# Redesigning an antibody Fv against a Streptomyces ankyrin repeat protein

The target is an ankyrin repeat domain-containing protein from Streptomyces: MQPADSERYEMSPVHVAVETDDLAELTRLLDAGADPDEFDGYSGWTPLLHAIDREADGAVQTGKPLQAACTAVLLAYGADPERPSRDGLTPLHLAFQSRHDMAVRLIEAHTARRHAGE

The starting Fv follows, with each chain numbered sequentially and its residues marked H: (heavy) or L: (light) to distinguish them from the target's: VH: EVQLVESGGGVVQPGRSLRLSCAASGFDLRYFVMHWVRQAPGKGPEWVAVIRPAGDRTHSADSVKGRFTISRDNSFNTLYLQMNSLGPEDTAVYYCARIRRDDGGVDRGPRGHFWGQGTLVTVSS VL: QSVLTQPPSVSGAPGQRVTISCTGSSSIIGGGLSVHWYQQLPGRAPKLLIFDKNPGHSGVPDRFSGSKSGTSASLAITGLQTEDEAYYYCQSLSPNGKSVVFGGGTKVTVL

Here is the predicted structure of the unmutated complex.
């Protein structure tokens, strides 16, 4: 049975939590076993890429200080700091392009940790 | 069935305002990034504006920045474009559209892009 | 001026192959961003034809295909038919990812 068309094109719950800056819901979903690297069928991005973009753009749009909470939570729950979008956009490239300095630091720290454990 | 129906177009004099509406059905608007795109007679499409699902982040083309405001009312499943200080260069068919940012590996089928039939705005004296 | 450059027209006889180019920059097509193609029949809204390299919907004939190389993308139509006479537009994301960009369009004429 194929899902309804609206279900095919909706953001997954993890991506909705990232989009709405709902850290409590993001954490709840990750605690419940949601995949921190699930590609969204709507955007083609990982939740980490989505978080980096939303955080940087949100700061620009509101003038408020840059936040990195969703990025940090995703990395803490095992998001791959290097996993690109299906079209090849990497988290580090996006963070640098977006001038998201905290995300750059978080990505680099988690990449180093991941390689040390290999 | 996914449908996008634009309304509010018409003939207006330069300097006037119009508000376009786009009624969405067949999907829940609150989960989608939405765009307005326009097409002047005999020309290719031109992107106008984008709005994020919650309505809290928007971007506009330089040609309309400061004059056009995209908005949404997710409770009524409707997208809007407020167009102020209209000039002849704004004459076009205006489409609301659901356009993906990236191909993302289309896993549920290639139907991620959807456009309405458009509403004509003509700016003339 | 369009950020994506397309020839204004191409033509072919029925049964022939035509290609439509879409040239951008290293920061768009050359940066790996997807290029999508729309078909616009007279009096109709543009309709997604090719999403990157894949059919944009289930009704797209196999004779339509997309490809990308360097800073250029191409739409190929093999076995050209009279109903293929339309305008074709390429589209990609802007380099900052906040907007989309379109080509100026190519009219395909069937001789």
């Amino acid at each position: 049975m194929q899902p309804a068309d609206s279900e095919r094109y909706e953001m997954s719950p993890v991506h909705v939590a990232v989009e709405t800056d709902d850290l409590a819901e993001l954490t709840r979903l990750l605690d419940a076993g949601a995949d921190p690297d699930e590609f969204d069928g709507y955007s083609g991005w990982t939740p980490l890429l989505h978080a980096i973009d939303r955080e940087a753009d949100g700061a620009v749009q509101t003038g408020k200080p840059l936040q990195a909470a969703c990025t940090a939570v995703l990395l803490a729950y095992g998001a791959d700091p290097e996993r690109p979008s299906r079209d090849g956009l990497t988290p580090l490239h996006l963070a640098f392009q977006s001038r998201h300095d905290m995300a750059v630091r978080l990505i680099e720290a988690h990449t180093a940790r991941r390689h040390a454990g290999e | 069935e996914v449908q996008l129906v634009e309304s509010g177009g018409g003939v207006v004099q330069p300097g006037r305002s119009l508000r376009l509406s786009c009624a969405a059905s067949g999907f829940d608007l609150r989960y989608f990034v939405m765009h307005w795109v326009r097409q002047a007679p005999g020309k290719g499409p031109e992107w106008v504006a984008v709005i994020r699902p919650a309505g809290d982040r928007t971007h506009s083309a330089d040609s309309v920045k400061g004059r056009f405001t995209i908005s949404r009312d997710n409770s009524f499943n409707t997208l809007y474009l407020q167009m102020n200080s209209l000039g002849p260069e704004d004459t076009a068919v205006y489409y609301c559209a659901r356009i993906r940012r990236d191909d993302g590996g289309v896993d549920r089928g290639p139907r991620g892009h959807f456009w309405g039939q458009g509403t004509l705005v003509t700016v003339s004296s | 001026q369009s950020v994506l450059t397309q020839p204004p027209s191409v033509s072919g006889a029925p049964g022939q192959r035509v290609t439509i180019s879409c040239t951008g920059s290293s920061s768009i097509i050359g940066g790996g961003l997807s290029v999508h193609w729309y078909q616009q029949l007279p009096g109709r809204a543009p309709k997604l034809l090719i999403f990157d390299k894949n059919p944009g919907h289930s009704g797209v004939p196999d004779r339509f295909s997309g490809s990308k190389s360097g800073t250029s993308a191409s739409l190929a139509i093999t076995g050209l038919q009279t109903e293929d006479e339309a305008y074709y537009y390429c589209q990609s994301l802007s380099p900052n990812g906040k907007s989309v960009v379109f080509g100026g369009g190519t009219k395909v004429t069937v001789l």

All structures and outcomes here are computed predictions, and none has been confirmed by experiment.

## CDR-L3 and the heavy-chain periphery

In the presence of H:G26Q and L:K98E, predicted binding appears greatly diminished relative to the template, the best design so far and initially the starting Fv. H:G26 grazes target S6, while L:K98 forms salt bridges with target D53 and D57. A glutamate facing these carboxylates would plausibly be repelled, but the variant cannot be placed reliably on the target, and either change could be responsible.

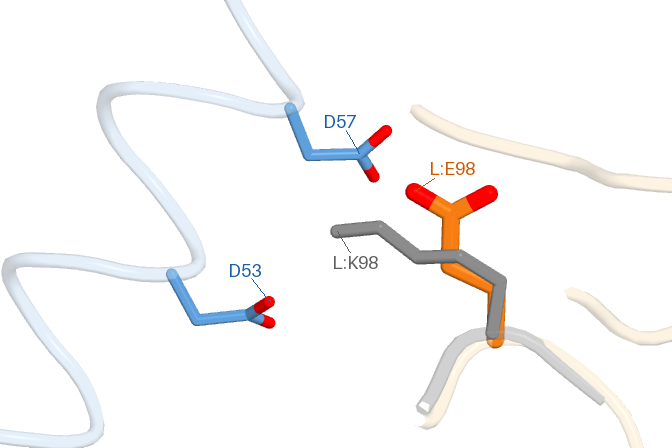
L:K98E is overlaid on the template's pose near target D53 and D57, with the old side chain gray, the new one orange and target residues blue. Throughout, dashed lines are the polar contacts of just the one model drawn; some don't hold up in repeat predictions, and the text doesn't count them.

Taken as a whole, the H:G26A and H:R111A variant may well bind far less tightly than the template, according to the prediction. It removes the side chain that rests against target Y9, and again no dependable pose emerges. Both variants so far replace H:G26, so the backbone freedom of glycine may matter there, although neither isolates it.

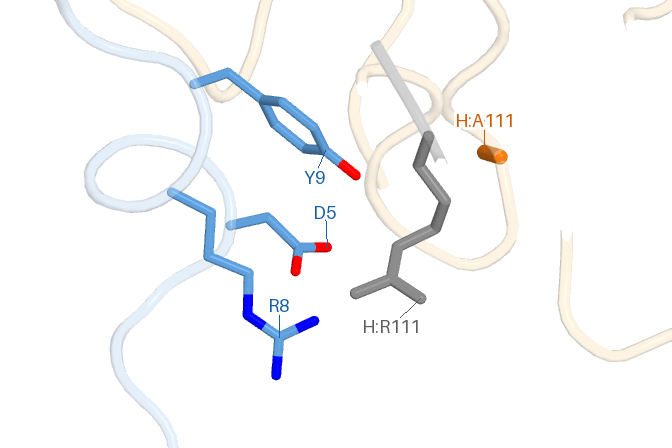
H:R111A is overlaid on the template's pose near target D5, R8 and Y9.

## CDR-H3 and the neighboring heavy-chain loops

Carrying H:G104D and H:R111D, the binder forms a predicted interaction stronger than that of the template. The backbone hydrogen bond from H:G104 to target R86 disappears, as do the packing of H:R111 against Y9 and the hydrogen bond from H:R100 to the G41 backbone. Neither aspartate makes a lasting contact, so the contacts do not explain the gain. This variant becomes the template.

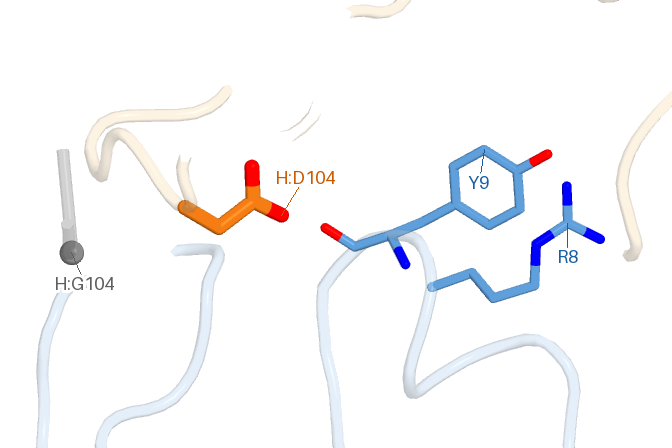
H:G104D is shown near target R8 and Y9, with the earlier binder overlaid on the new pose.

With H:A54S and H:D107R present, modelled binding appears sharply diminished. H:S54 lies against target E19, which the alanine only brushes. H:R107, unlike the aspartate, engages target R8, packing against it and hydrogen bonding to its backbone. However, this brings positive charges together, the pose shifts, and H:H35 loses its hydrogen bond to Y42. These costs may outweigh the added contacts.

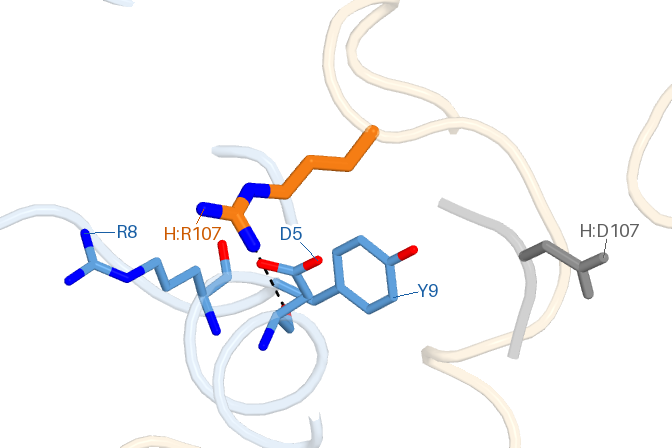
H:D107R is shown near target D5, R8 and Y9, with the earlier binder overlaid on the new pose.

The H:V33R and H:R108M variant is expected to bind much less tightly than the template. H:V33 packs against target Y42 and hydrogen bonds to E10 through its backbone. The arginine instead pairs with D53 in a different pose, while H:M108 gives up a glancing contact with Y9. A long, charged side chain probably fits poorly where compact valine meets an aromatic ring.

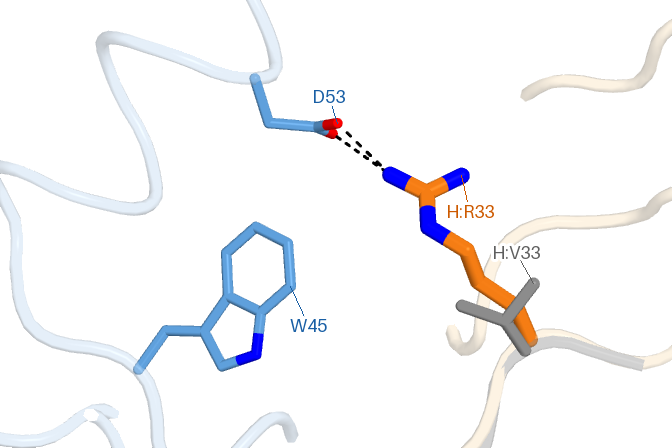
H:V33R is shown near target W45 and D53, with the earlier binder overlaid on the new pose.

## CDR-H2 and the target helices

Carrying H:R52K and H:T58V, the binder forms a weaker computed interaction than the template does. H:R52 makes a salt bridge with target E19 and a hydrogen bond to H50, whereas lysine keeps only the packing against E19. H:V58 preserves the backbone hydrogen bond to Q61, although H:R57 no longer lies against that residue. Conserving a charge evidently need not conserve its interactions.

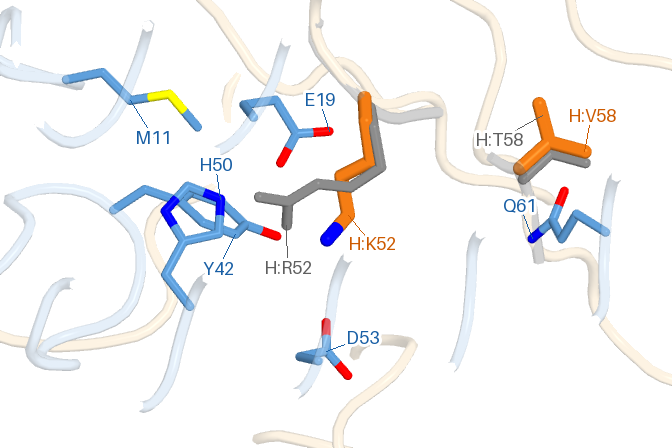
H:R52K and H:T58V are shown with target M11, E19, Y42, H50, D53 and Q61.

## The target loops around Y42 and R86

In the presence of H:R108I and L:G32R, predicted binding appears diminished. H:I108 turns a marginal contact with target Y9 into packing, and L:R32 lies against R86 where the glycine only skims D87. CDR-L3 gains backbone hydrogen bonds, but H:R101 loses its packing against Y42 and H:D102 against G44. Placing arginine beside arginine may also be unfavorable.

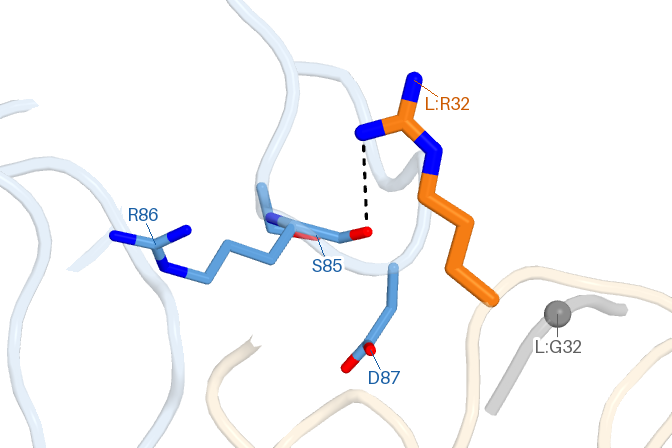
L:G32R is shown beside target S85, R86 and D87.

Taken together, H:I99L and H:D102K give a variant predicted to bind far less tightly than the template. H:L99 still brushes target Y42 but no longer E10. H:K102 trades the aspartate's salt bridge with R86 and packing against G44 for contacts with G41 and Y42, and H:V33 loses its bond to E10. A positive charge near R86 is a plausible liability.

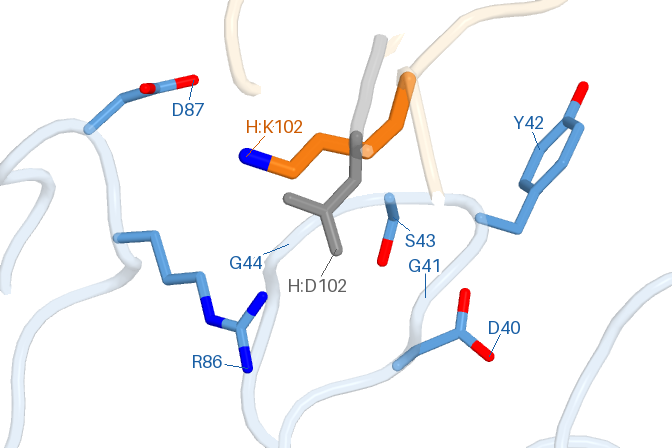
H:D102K is shown with target D40 through G44, R86 and D87.

Carrying H:R52W and H:D102Y, the binder forms a modelled interaction that roughly matches the template's. The tryptophan stays against target E19 without the arginine's salt bridge or its bond to H50. The tyrosine forfeits the R86 salt bridge but spreads across G41 through G44 and R86, hydrogen bonding to the D40 backbone. Aromatic packing may offset the lost ion pairs. The template is retained.

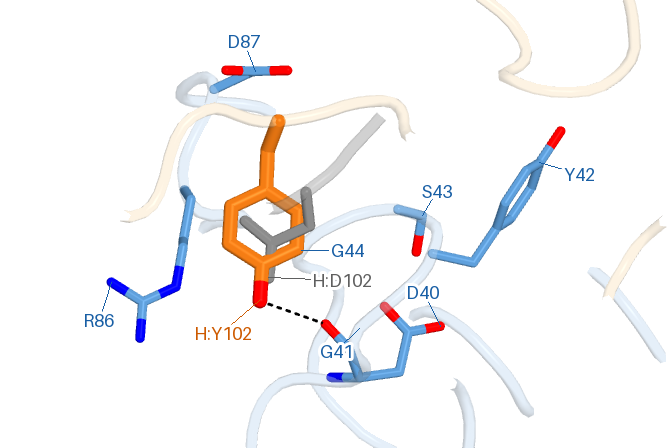
H:D102Y is shown with target D40 through G44, R86 and D87.

## Target E19 and the N-terminal segment

In the presence of H:R52Y and H:R108E, predicted binding appears enhanced. H:Y52 rests against target E19, again without the arginine's polar bonds, and H:E108 grazes Y9 much as its predecessor does. As the pose shifts, H:Y31 gains packing against E10 and a backbone hydrogen bond with M11, and H:F32 reaches S6. These CDR-H1 contacts may more than repay the losses, which include the bond from H:V33 to E10. Neither change can be credited alone, and both enter the template.

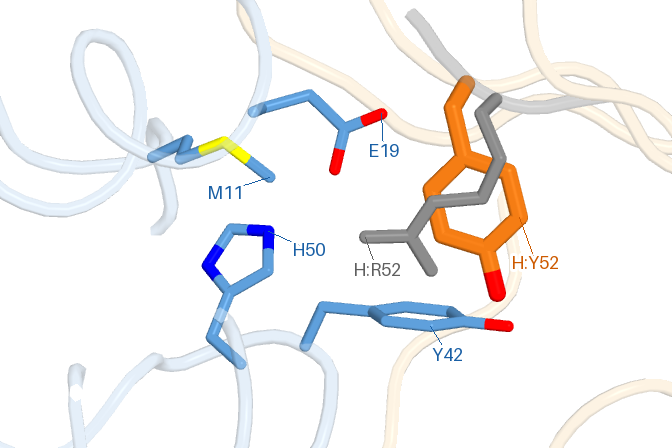
H:R52Y is shown with target M11, E19, Y42 and H50.

## Along CDR-H3

The H:D102Y and H:P110G variant may well bind less tightly than this template, the prediction suggests. H:D102 now has no persistent partner, whereas the tyrosine bonds backbone to backbone with target Y42 and covers S43, G44, R86 and D87. Glycine loses the proline's faint contacts with D5 and Y9, and the shifted pose separates H:F32 and H:R98 from S6. A more flexible loop may cost more than the tyrosine adds.

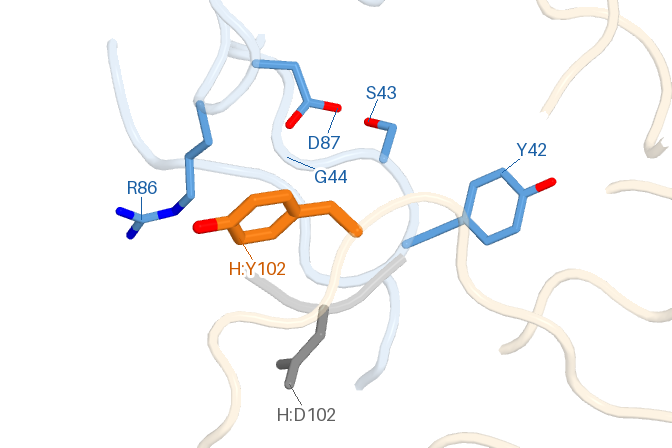
H:D102Y is shown with target Y42, S43, G44, R86 and D87.

Carrying H:R100S and L:L93I, the binder forms a weaker predicted interaction than the template does. H:R100 packs against target Y9, while the short serine merely skims G41 and Y42. Neither L:L93 nor its replacement holds a target contact, so lost packing against Y9 is the likelier cause, although an indirect light-chain effect remains possible.

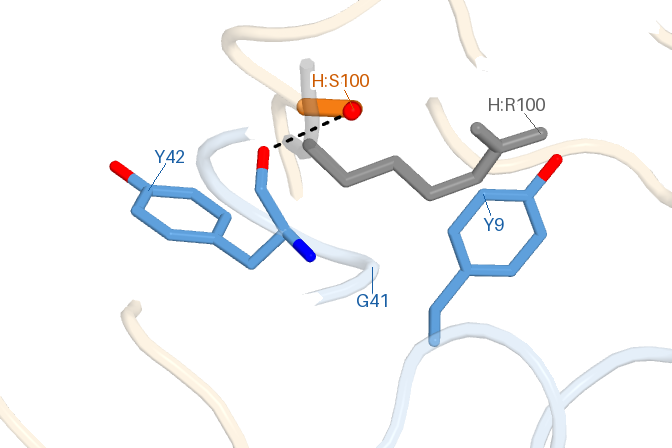
H:R100S is shown with target Y9, G41 and Y42.

With H:D107R and the reversion H:E108R present, computed binding appears diminished. The backbone hydrogen bond from H:D107 to target R8 is lost, and the arginines only graze S6, E7 and G41. The pose shifts, breaking the salt bridge between H:D56 and R54. Both variants containing H:D107R fare poorly, which suggests that positive charge is unwelcome near R8.

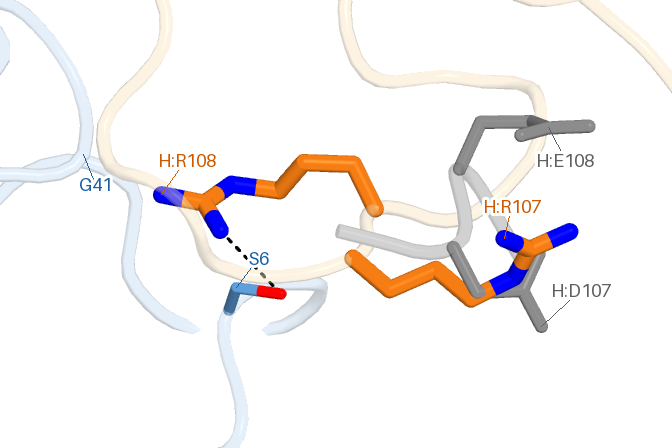
H:D107R and H:E108R are shown near target S6 and G41, with the earlier binder overlaid on the new pose.

Taken as a whole, the H:R101M and H:D111V variant is expected to bind less tightly than the template. Methionine keeps the arginine's backbone bond and packing with target Y42 but loses S43. H:V111, like the aspartate, has no stable target contact. Elsewhere, H:R98 releases S6 and H:R100 releases Y9, so the cost may be spread along the loop.

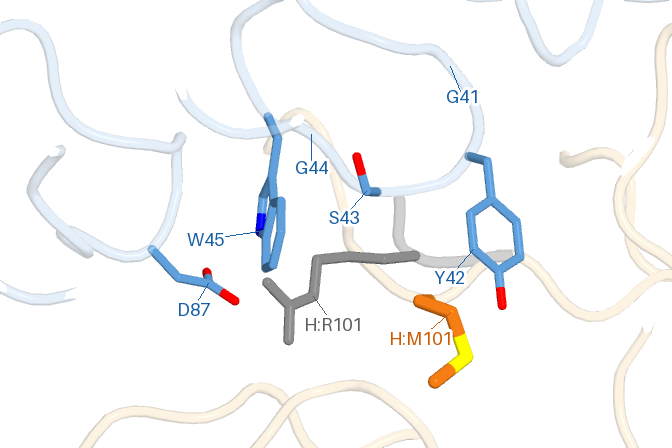
H:R101M is shown with target G41 through W45 and D87.

Carrying H:I99W and H:G109W, the binder forms a far weaker predicted interaction than the template does. H:W99 only brushes target Y42, as isoleucine does, and H:W109 loses the glycine's slight contact with Y9. H:H59 gains a hydrogen bond to Q61, while H:R98 loses its bond to S6. These modest differences hardly explain so large a drop; the bulky rings may strain the loop.

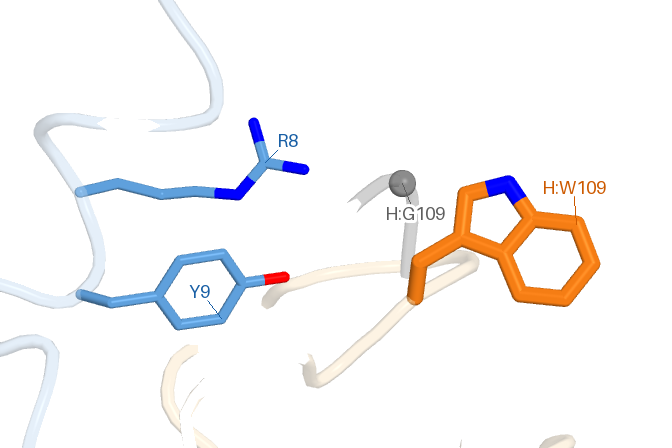
H:G109W is shown near target R8 and Y9.

## The complete interface

The best design carries H:R52Y, H:G104D, H:R108E and H:R111D. Its interface is confidently modelled, and it is predicted to bind far better than the starting Fv.

Its sequence is: VH: EVQLVESGGGVVQPGRSLRLSCAASGFDLRYFVMHWVRQAPGKGPEWVAVIYPAGDRTHSADSVKGRFTISRDNSFNTLYLQMNSLGPEDTAVYYCARIRRDDDGVDEGPDGHFWGQGTLVTVSS VL: QSVLTQPPSVSGAPGQRVTISCTGSSSIIGGGLSVHWYQQLPGRAPKLLIFDKNPGHSGVPDRFSGSKSGTSASLAITGLQTEDEAYYYCQSLSPNGKSVVFGGGTKVTVL

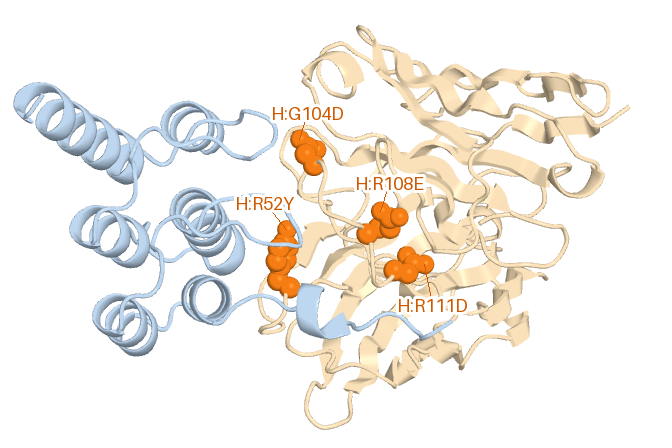
The final complex is shown with the target pale blue, the binder pale orange and side chains that differ from the start as orange spheres.

The predictions favor aromatic and compact nonpolar side chains across CDR-H1 and the start of CDR-H2. H:Y31 and H:F32 cover target S6, Y9 and E10, H:V33 meets Y42, H:P53 meets M11, and H:Y52 rests against E19. The acidic patch at D53 and D57 suits the positive charges of H:R57 and L:K98, supported by hydrogen bonds from H:H59 to D57 and from the H:T58 backbone to Q61, while H:D56 pairs with R54.

In CDR-H3, the preferred charge depends on position. Arginine is favored where it engages the target: H:R98 at S6, H:R100 at Y9, and H:R101 at Y42 and S43. Further along, the best design has acidic H:D104, H:D107, H:E108 and H:D111, despite their sparse contacts.

Because the changes come in pairs, rules for single positions remain inferences. With that caution, the predictions favor keeping H:G26 and H:P110, and avoiding an acid in place of L:K98, tryptophans in place of H:I99 and H:G109, and new positive charges at H:V33, H:D102, H:D107 or L:G32.